The site on this target, a barstar (barnase inhibitor) domain-containing protein from Dechloromonas, is a helical surface where leucine, valine and phenylalanine side chains lie among aspartates and glutamates. A binder has to cover the greasy part without stranding the nearby carboxylates, which are costly to strip of water. Every structure and outcome described here comes from computation, and none has been measured at the bench.

Target sequence: MTQPLTLRAEHNGVYYLSAERRPAFEAQAQAGQQSIQTIDLARHSTISGALKKIGSTLHFPAWYGANLDALFDCLTDAEWLTENGRIISIFGTQRLCAAQPEAFATLLEVLQSAAETLRTDSILFWVLLDTPNPALNTLPEA

Starting minibinder, 68 residues: SAMRAMRRAARQRSPEARRLYVHILLKRFLRRYGRELLKDPEAFDRISEIFLALPDEVLDAIEDLVDQ

A model of the two together, with the target as the first chain:
Amino acid sequence: MTQPLTLRAEHNGVYYLSAERRPAFEAQAQAGQQSIQTIDLARHSTISGALKKIGSTLHFPAWYGANLDALFDCLTDAEWLTENGRIISIFGTQRLCAAQPEAFATLLEVLQSAAETLRTDSILFWVLLDTPNPALNTLPEA
Amino acid sequence: SAMRAMRRAARQRSPEARRLYVHILLKRFLRRYGRELLKDPEAFDRISEIFLALPDEVLDAIEDLVDQ
């Protein structure tokens, strides 16, 4: 029997999740009453477009200015957060990574900083990316 | 470790990278230590040691903010 993935705030982070494994991960999270918000960045090759897509998909408040500062602020905002926390799957990041590698690296750092911030508050926050990167955490073996 | 990477970028790249680093550092500091610092003597002592190491001109600026 495959050991289930443990979705806990103490393991908050930004993880690599291949497109092949994504359906199984989503089914497992749904069985555990955790919804996954999915963000499609496949048509975005700039950080500006990606930040706008992130904000609209996650329903950030009107004060979100689609910049990296505002991204951190919204992700850690008490009025946007839910008591059950969030799992965010971002896919199609290959184009952004190839076109703007430094901006993509900074995006990862902001996401990881949000994850670390929410870990200290025991609020679940996981981000799953489909582009391999040495800065990403590895998922526990299934 | 994300903060360490951002600090390195802030020193080597652009004013935008420095602003982002300072923004996130300050937000995390205030979130961790905001109104509760006075209730945590160990945290207060640690922050006090940081203040003791600050240059006089930085302390002057902080005094100006406090006295507003």

The binder's second helix supplies most of the starting interface. Its Leu20 rests on target Leu68, Asp69 and Val110, and its Ile24 on target Phe72. Binder His23 and Lys27 engage target Asp73, while binder Arg28 and Arg31 pair with target Glu116 and Asp121, respectively. The first helix lies alongside, with Ala2 against target Gln112 and Ser113. All mutations are in the binder, and each round builds on the incumbent, the best design so far.

Round 1, p.Leu20His/p.Arg28Gln, underperforms the starting design in silico by a wide margin. No reliable bound arrangement emerges. Histidine brings a polar ring to a largely hydrophobic patch, and glutamine cannot keep arginine's salt bridge to target Glu116. Either could be responsible.

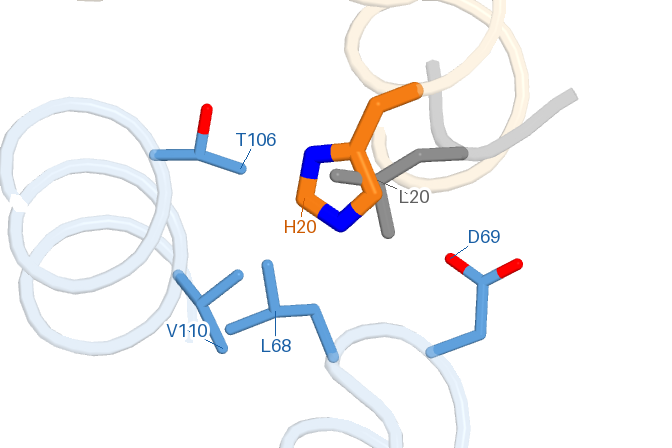
The p.Leu20His site, with the old side chain in gray, the new one in orange, and target Leu68, Asp69, Thr106 and Val110 in blue. In every panel, a dashed line is a polar contact in that particular model; some don't hold up in repeat predictions, and the text doesn't count them.

In round 2, p.Met6Leu/p.Arg28Tyr also underperforms heavily in silico, with no trustworthy placement. Met6 had lain against target Glu109, while Arg28 had touched target Phe72 and hydrogen-bonded to Thr117 besides pairing with Glu116. Tyrosine is uncharged and more rigid, but its effect cannot be separated from that of Leu6.

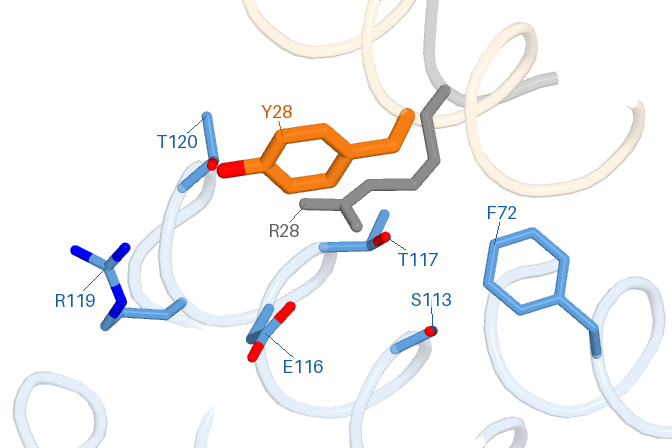
The p.Arg28Tyr site beside target Phe72, Ser113, Glu116 and Thr117.

Round 3 introduces p.Gln12Gly, which greatly outperforms the start in silico and becomes the incumbent. Neither side of this swap makes a lasting target contact, and the new proximity of binder Asp67 to target Glu116 is a like-charge pairing, so the contacts do not explain the gain. Glycine may ease the turn out of the first helix.

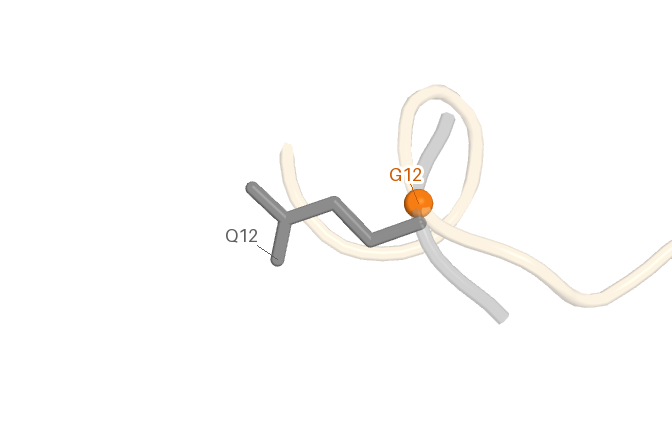
The p.Gln12Gly site, with no target residue near enough to draw.

With p.Arg4His/p.Ala10Ser, round 4 underperforms sharply in silico. Both first-helix positions stay clear of the target before and after, and binder Asp67 no longer sits near target Glu116. Serine favors helices less than alanine does, so an effect on the binder's own structure is plausible.

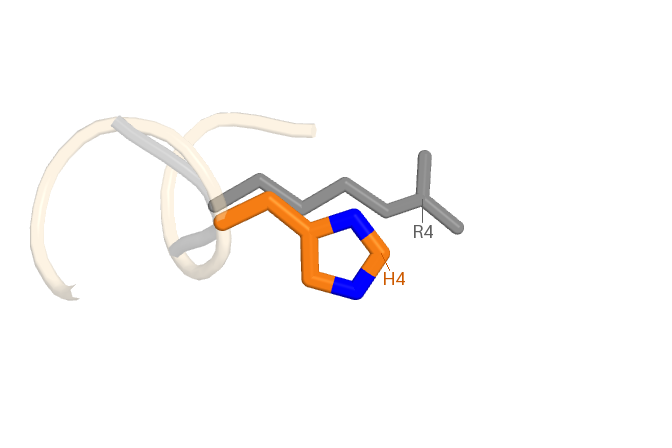
The p.Arg4His site, with no target residue within drawing range.

Round 5 tests p.Ile24Leu alone, and it underperforms severely in silico. Isoleucine had packed against target Phe72, whereas the leucine variant cannot be placed with confidence. The two are equally large and similarly greasy, which suggests that the position of the branch matters.

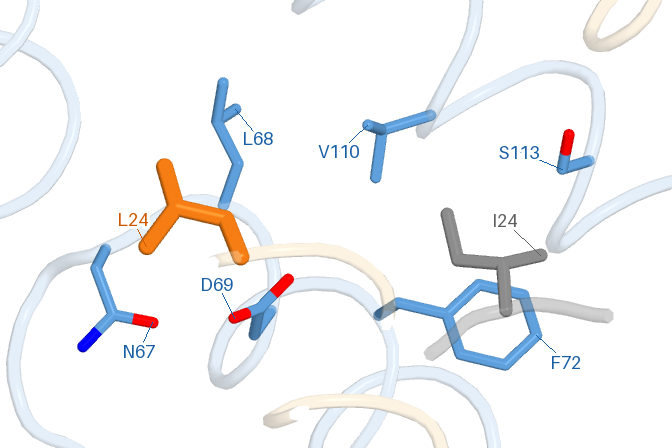
The p.Ile24Leu variant laid onto the earlier design's pose, near target Leu68, Phe72, Val110 and Ser113.

The round 6 pair, p.Ala10Ser/p.Arg28Glu, underperforms by a large margin in silico and yields no dependable complex. Arg28 had bridged to target Glu116 and lain against Phe72 and Thr117, and glutamate reverses its charge. Ser10 may also contribute.

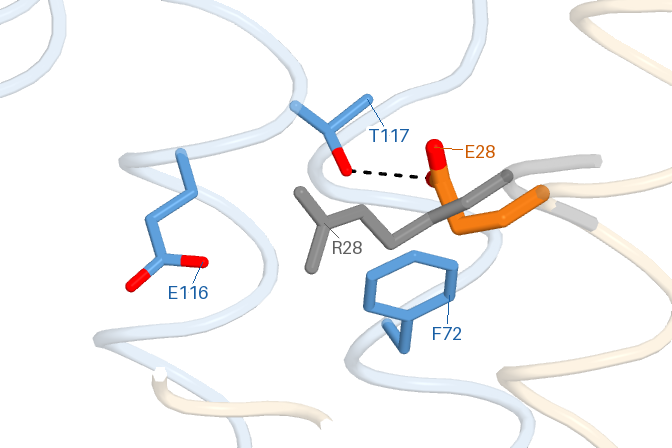
The p.Arg28Glu site with target Phe72, Glu116 and Thr117.

For round 7, p.Arg28Glu/p.Arg32Leu underperforms in silico, plainly though less drastically. The binder shifts: Glu28 only grazes target Phe72, Ser113 and Thr117, and Leu32 loses arginine's faint touch on target Thr120. Binder Met3 replaces Ala2 against target Gln112 and Ser113, and binder Arg35 pairs with target Asp121. These gains apparently fall short of offsetting what Arg28 and Ala2 provided.

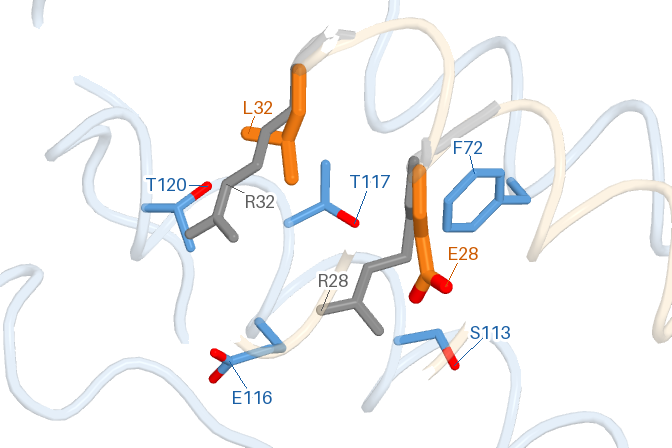
The p.Arg28Glu/p.Arg32Leu sites with target Phe72, Ser113, Glu116, Thr117 and Thr120.

Round 8 isolates p.Arg28Glu, which strongly underperforms in silico. The binding mode becomes uncertain. In this incumbent, swapping the partner of target Glu116 for another acid is enough to do damage, presumably through lost attraction and added repulsion.

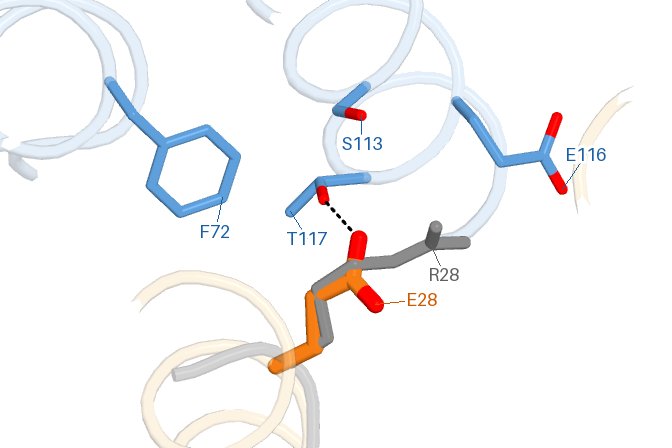
The p.Arg28Glu site facing target Phe72, Ser113, Glu116 and Thr117.

In round 9, p.Met3Leu/p.Arg4His/p.Arg32Leu outperforms the incumbent in silico and replaces it. Leu3 brushes target Glu116 as well as the Ser113 that methionine brushed, His4 makes no persistent contact, and Leu32 skims target Thr120 as arginine did. Binder Arg35 gains a salt bridge to target Asp121, while binder Arg28 comes off target Phe72. The new bridge may help, but no single mutation can be credited.

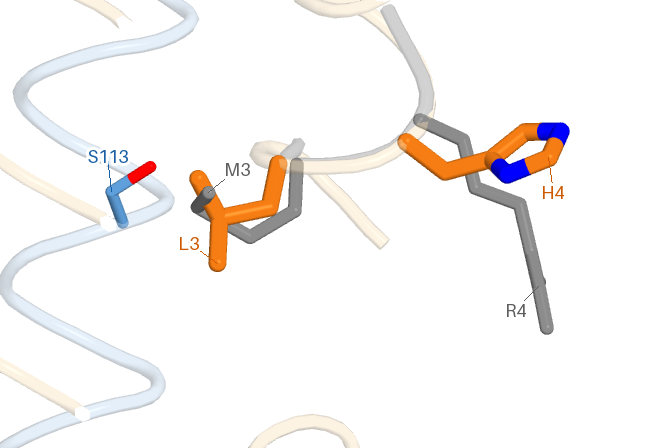
The p.Met3Leu/p.Arg4His sites with target Ser113.

Round 10 tries p.Ile24Leu on this new background, where it clearly underperforms in silico. This time leucine is placed, reaching target Val110 as well as Phe72. The extra contact brings no benefit, consistent with isoleucine's shape being the better fit.

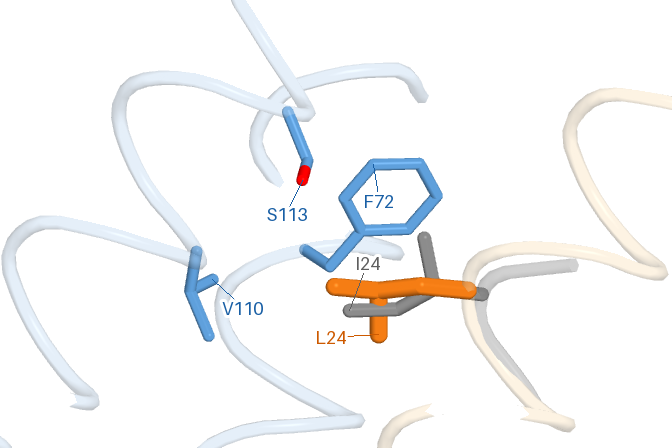
The p.Ile24Leu site among target Phe72, Val110 and Ser113.

Round 11, p.Ala5Arg/p.Leu20Tyr/p.Lys27Arg, underperforms badly in silico, leaving no credible docked structure. Each mutation enlarges a contacting residue: Ala5 had sat on target Glu109, Leu20 on the Leu68 and Val110 patch, and Lys27 between Phe72 and Asp73. Crowding is a reasonable guess, though its source is unresolved.

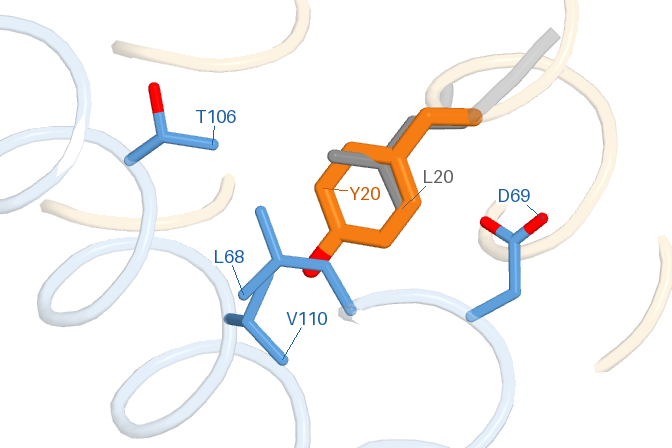
The p.Leu20Tyr variant laid onto the earlier design's pose, with target Leu68, Asp69, Thr106 and Val110.

The mutations of round 12, p.Ala10Ser/p.Arg28Glu/p.Glu63Asp, together underperform by a wide gap in silico. Glu28 keeps arginine's hydrogen bond and packing with target Thr117 but gives up the Glu116 bridge. Positions 10 and 63 remain off the interface. Binder Ala5 leaves target Glu109, binder Arg31 loses the backbone of target Thr76, and binder Arg35 loses target Asp121, suggesting a broader loosening.

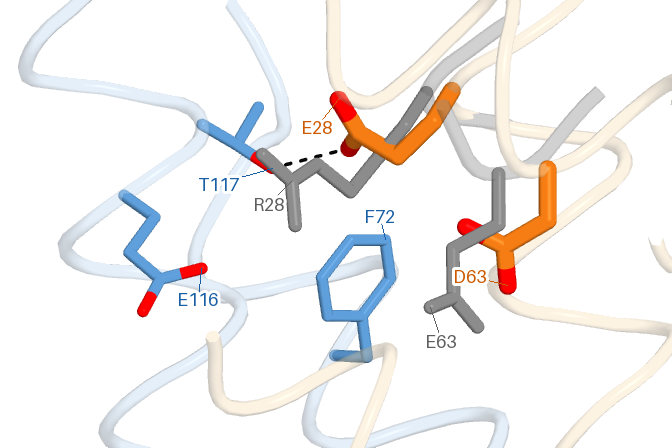
The p.Arg28Glu/p.Glu63Asp sites with target Phe72, Glu116 and Thr117.

Round 13 applies p.Arg28Glu/p.Glu63Asp, which outperforms in silico and takes over as the incumbent. Glu28 trades arginine's bonds to target Glu116 and Thr117 for a like-charge approach to Glu116, and position 63 still has no stable contact. The likely compensation is in the first helix. Binder Ala2 releases target Gln112, Ser113 and Glu116, while binder Leu3 settles on Gln112, His4 hydrogen-bonds to Glu116, and Arg7 to Ser113. His4 was absent in rounds 6 to 8, which may partly explain the reversal, although Asp63's share is unknown. Only Ser10 separates this design from round 12, so serine is the liability there.

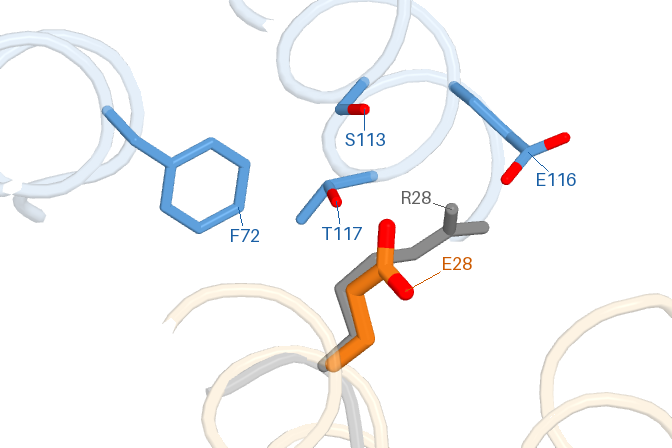
The p.Arg28Glu site near target Phe72, Ser113, Glu116 and Thr117.

With p.Leu3Tyr/p.Arg13Phe, round 14 substantially underperforms in silico. Leu3 had covered target Gln112 and Glu116; tyrosine keeps Gln112 but reaches out to target Ala135, hydrogen-bonding to its backbone. Position 13 has no steady contact by this stage, with either residue. Binder Ile24 gains target Ser113, but the bonds from binder His4 to target Glu116 and binder Arg31 to target Thr76 disappear. The larger ring may displace the first helix, though Phe13 cannot be excluded.

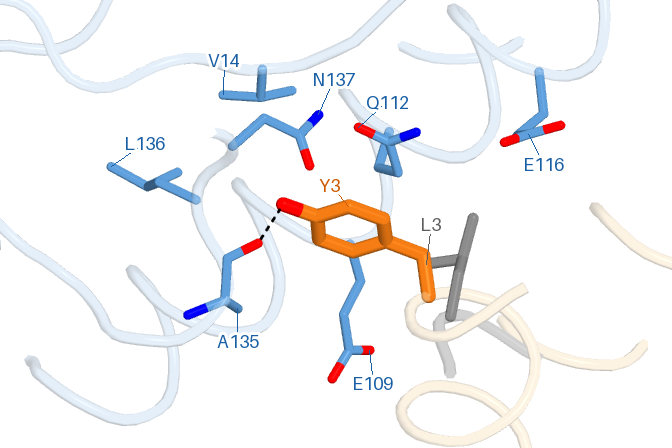
The p.Leu3Tyr site with target Glu109, Gln112, Glu116 and Ala135.

Round 15 brings p.His4Arg/p.Arg13Leu/p.Glu28Arg and underperforms steeply in silico. Arg28 recovers its contacts with target Phe72, Glu116 and Thr117, but Arg4 does not keep histidine's hold on Glu116, and position 13 stays out of contact. Binder Ala2 and Met6 return to the target as Leu3 loses target Gln112 and Arg7 loses target Ser113. The first helix seems to slip back toward its earlier seating.

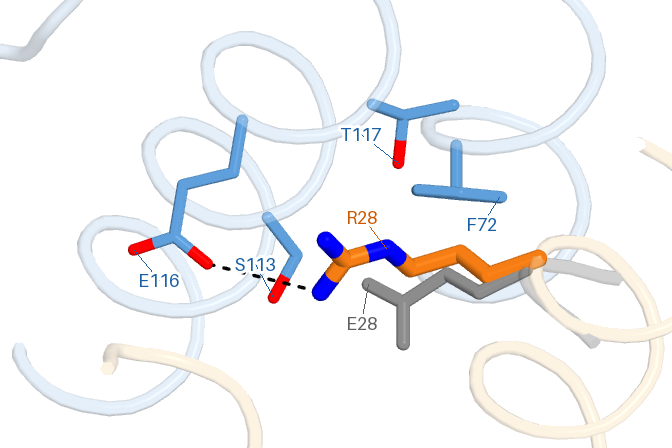
The p.Glu28Arg site with target Phe72, Ser113, Glu116 and Thr117.

In round 16, p.Glu28Lys by itself underperforms by a large margin in silico. Lysine turns the like-charge approach to target Glu116 into a salt bridge, yet binder His4 loses Glu116, Leu3 loses target Gln112, and Arg7 loses target Ser113, with binder Ala2 moving back in. A cation at position 28 may compete with His4 for the same carboxylate, so a locally attractive pair can cost more than it returns.

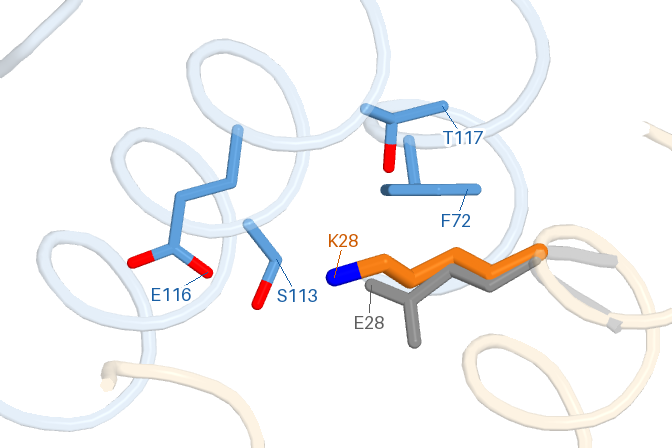
The p.Glu28Lys site with target Phe72, Ser113, Glu116 and Thr117.

The best design overall is that of round 13, carrying p.Met3Leu/p.Arg4His/p.Gln12Gly/p.Arg28Glu/p.Arg32Leu/p.Glu63Asp. It far outperforms the start in silico, and its interface is predicted with confidence.

Final sequence: SALHAMRRAARGRSPEARRLYVHILLKEFLRLYGRELLKDPEAFDRISEIFLALPDEVLDAIDDLVDQ

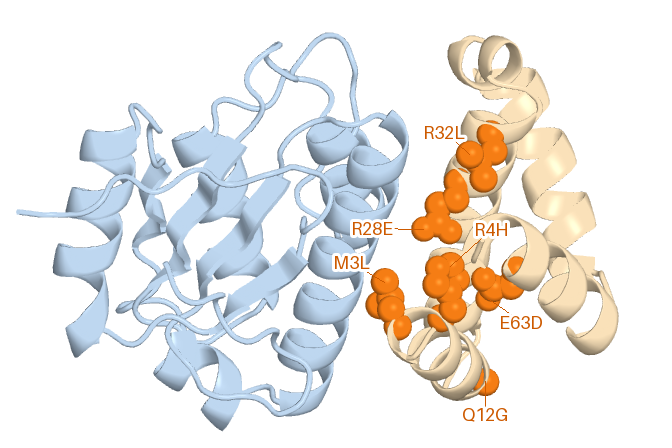
The whole final complex, with the target in pale blue, the binder in pale orange, and side chains that differ from the start as orange spheres.

For this target, the predictions favor an aliphatic center, with binder Leu20 on target Leu68 and Val110 and β-branched Ile24 on target Phe72. Around it they retain polar and basic partners for the acids: binder His23 and Lys27 at target Asp73, and binder Arg31 and Arg35 at target Asp121. Target Glu116 is best served by binder His4, flanked by Leu3 on target Gln112 and Arg7 on target Ser113. Position 28 depends on that context, favoring arginine in the earlier designs and glutamate once the first helix is reseated. Away from the interface, Gly12 and Ala10 are worth keeping. The predictions argue against leucine at 24, serine at 10 and a cation at 28 in the final arrangement, and, less certainly because other mutations came with them, against rings at 3 or 20.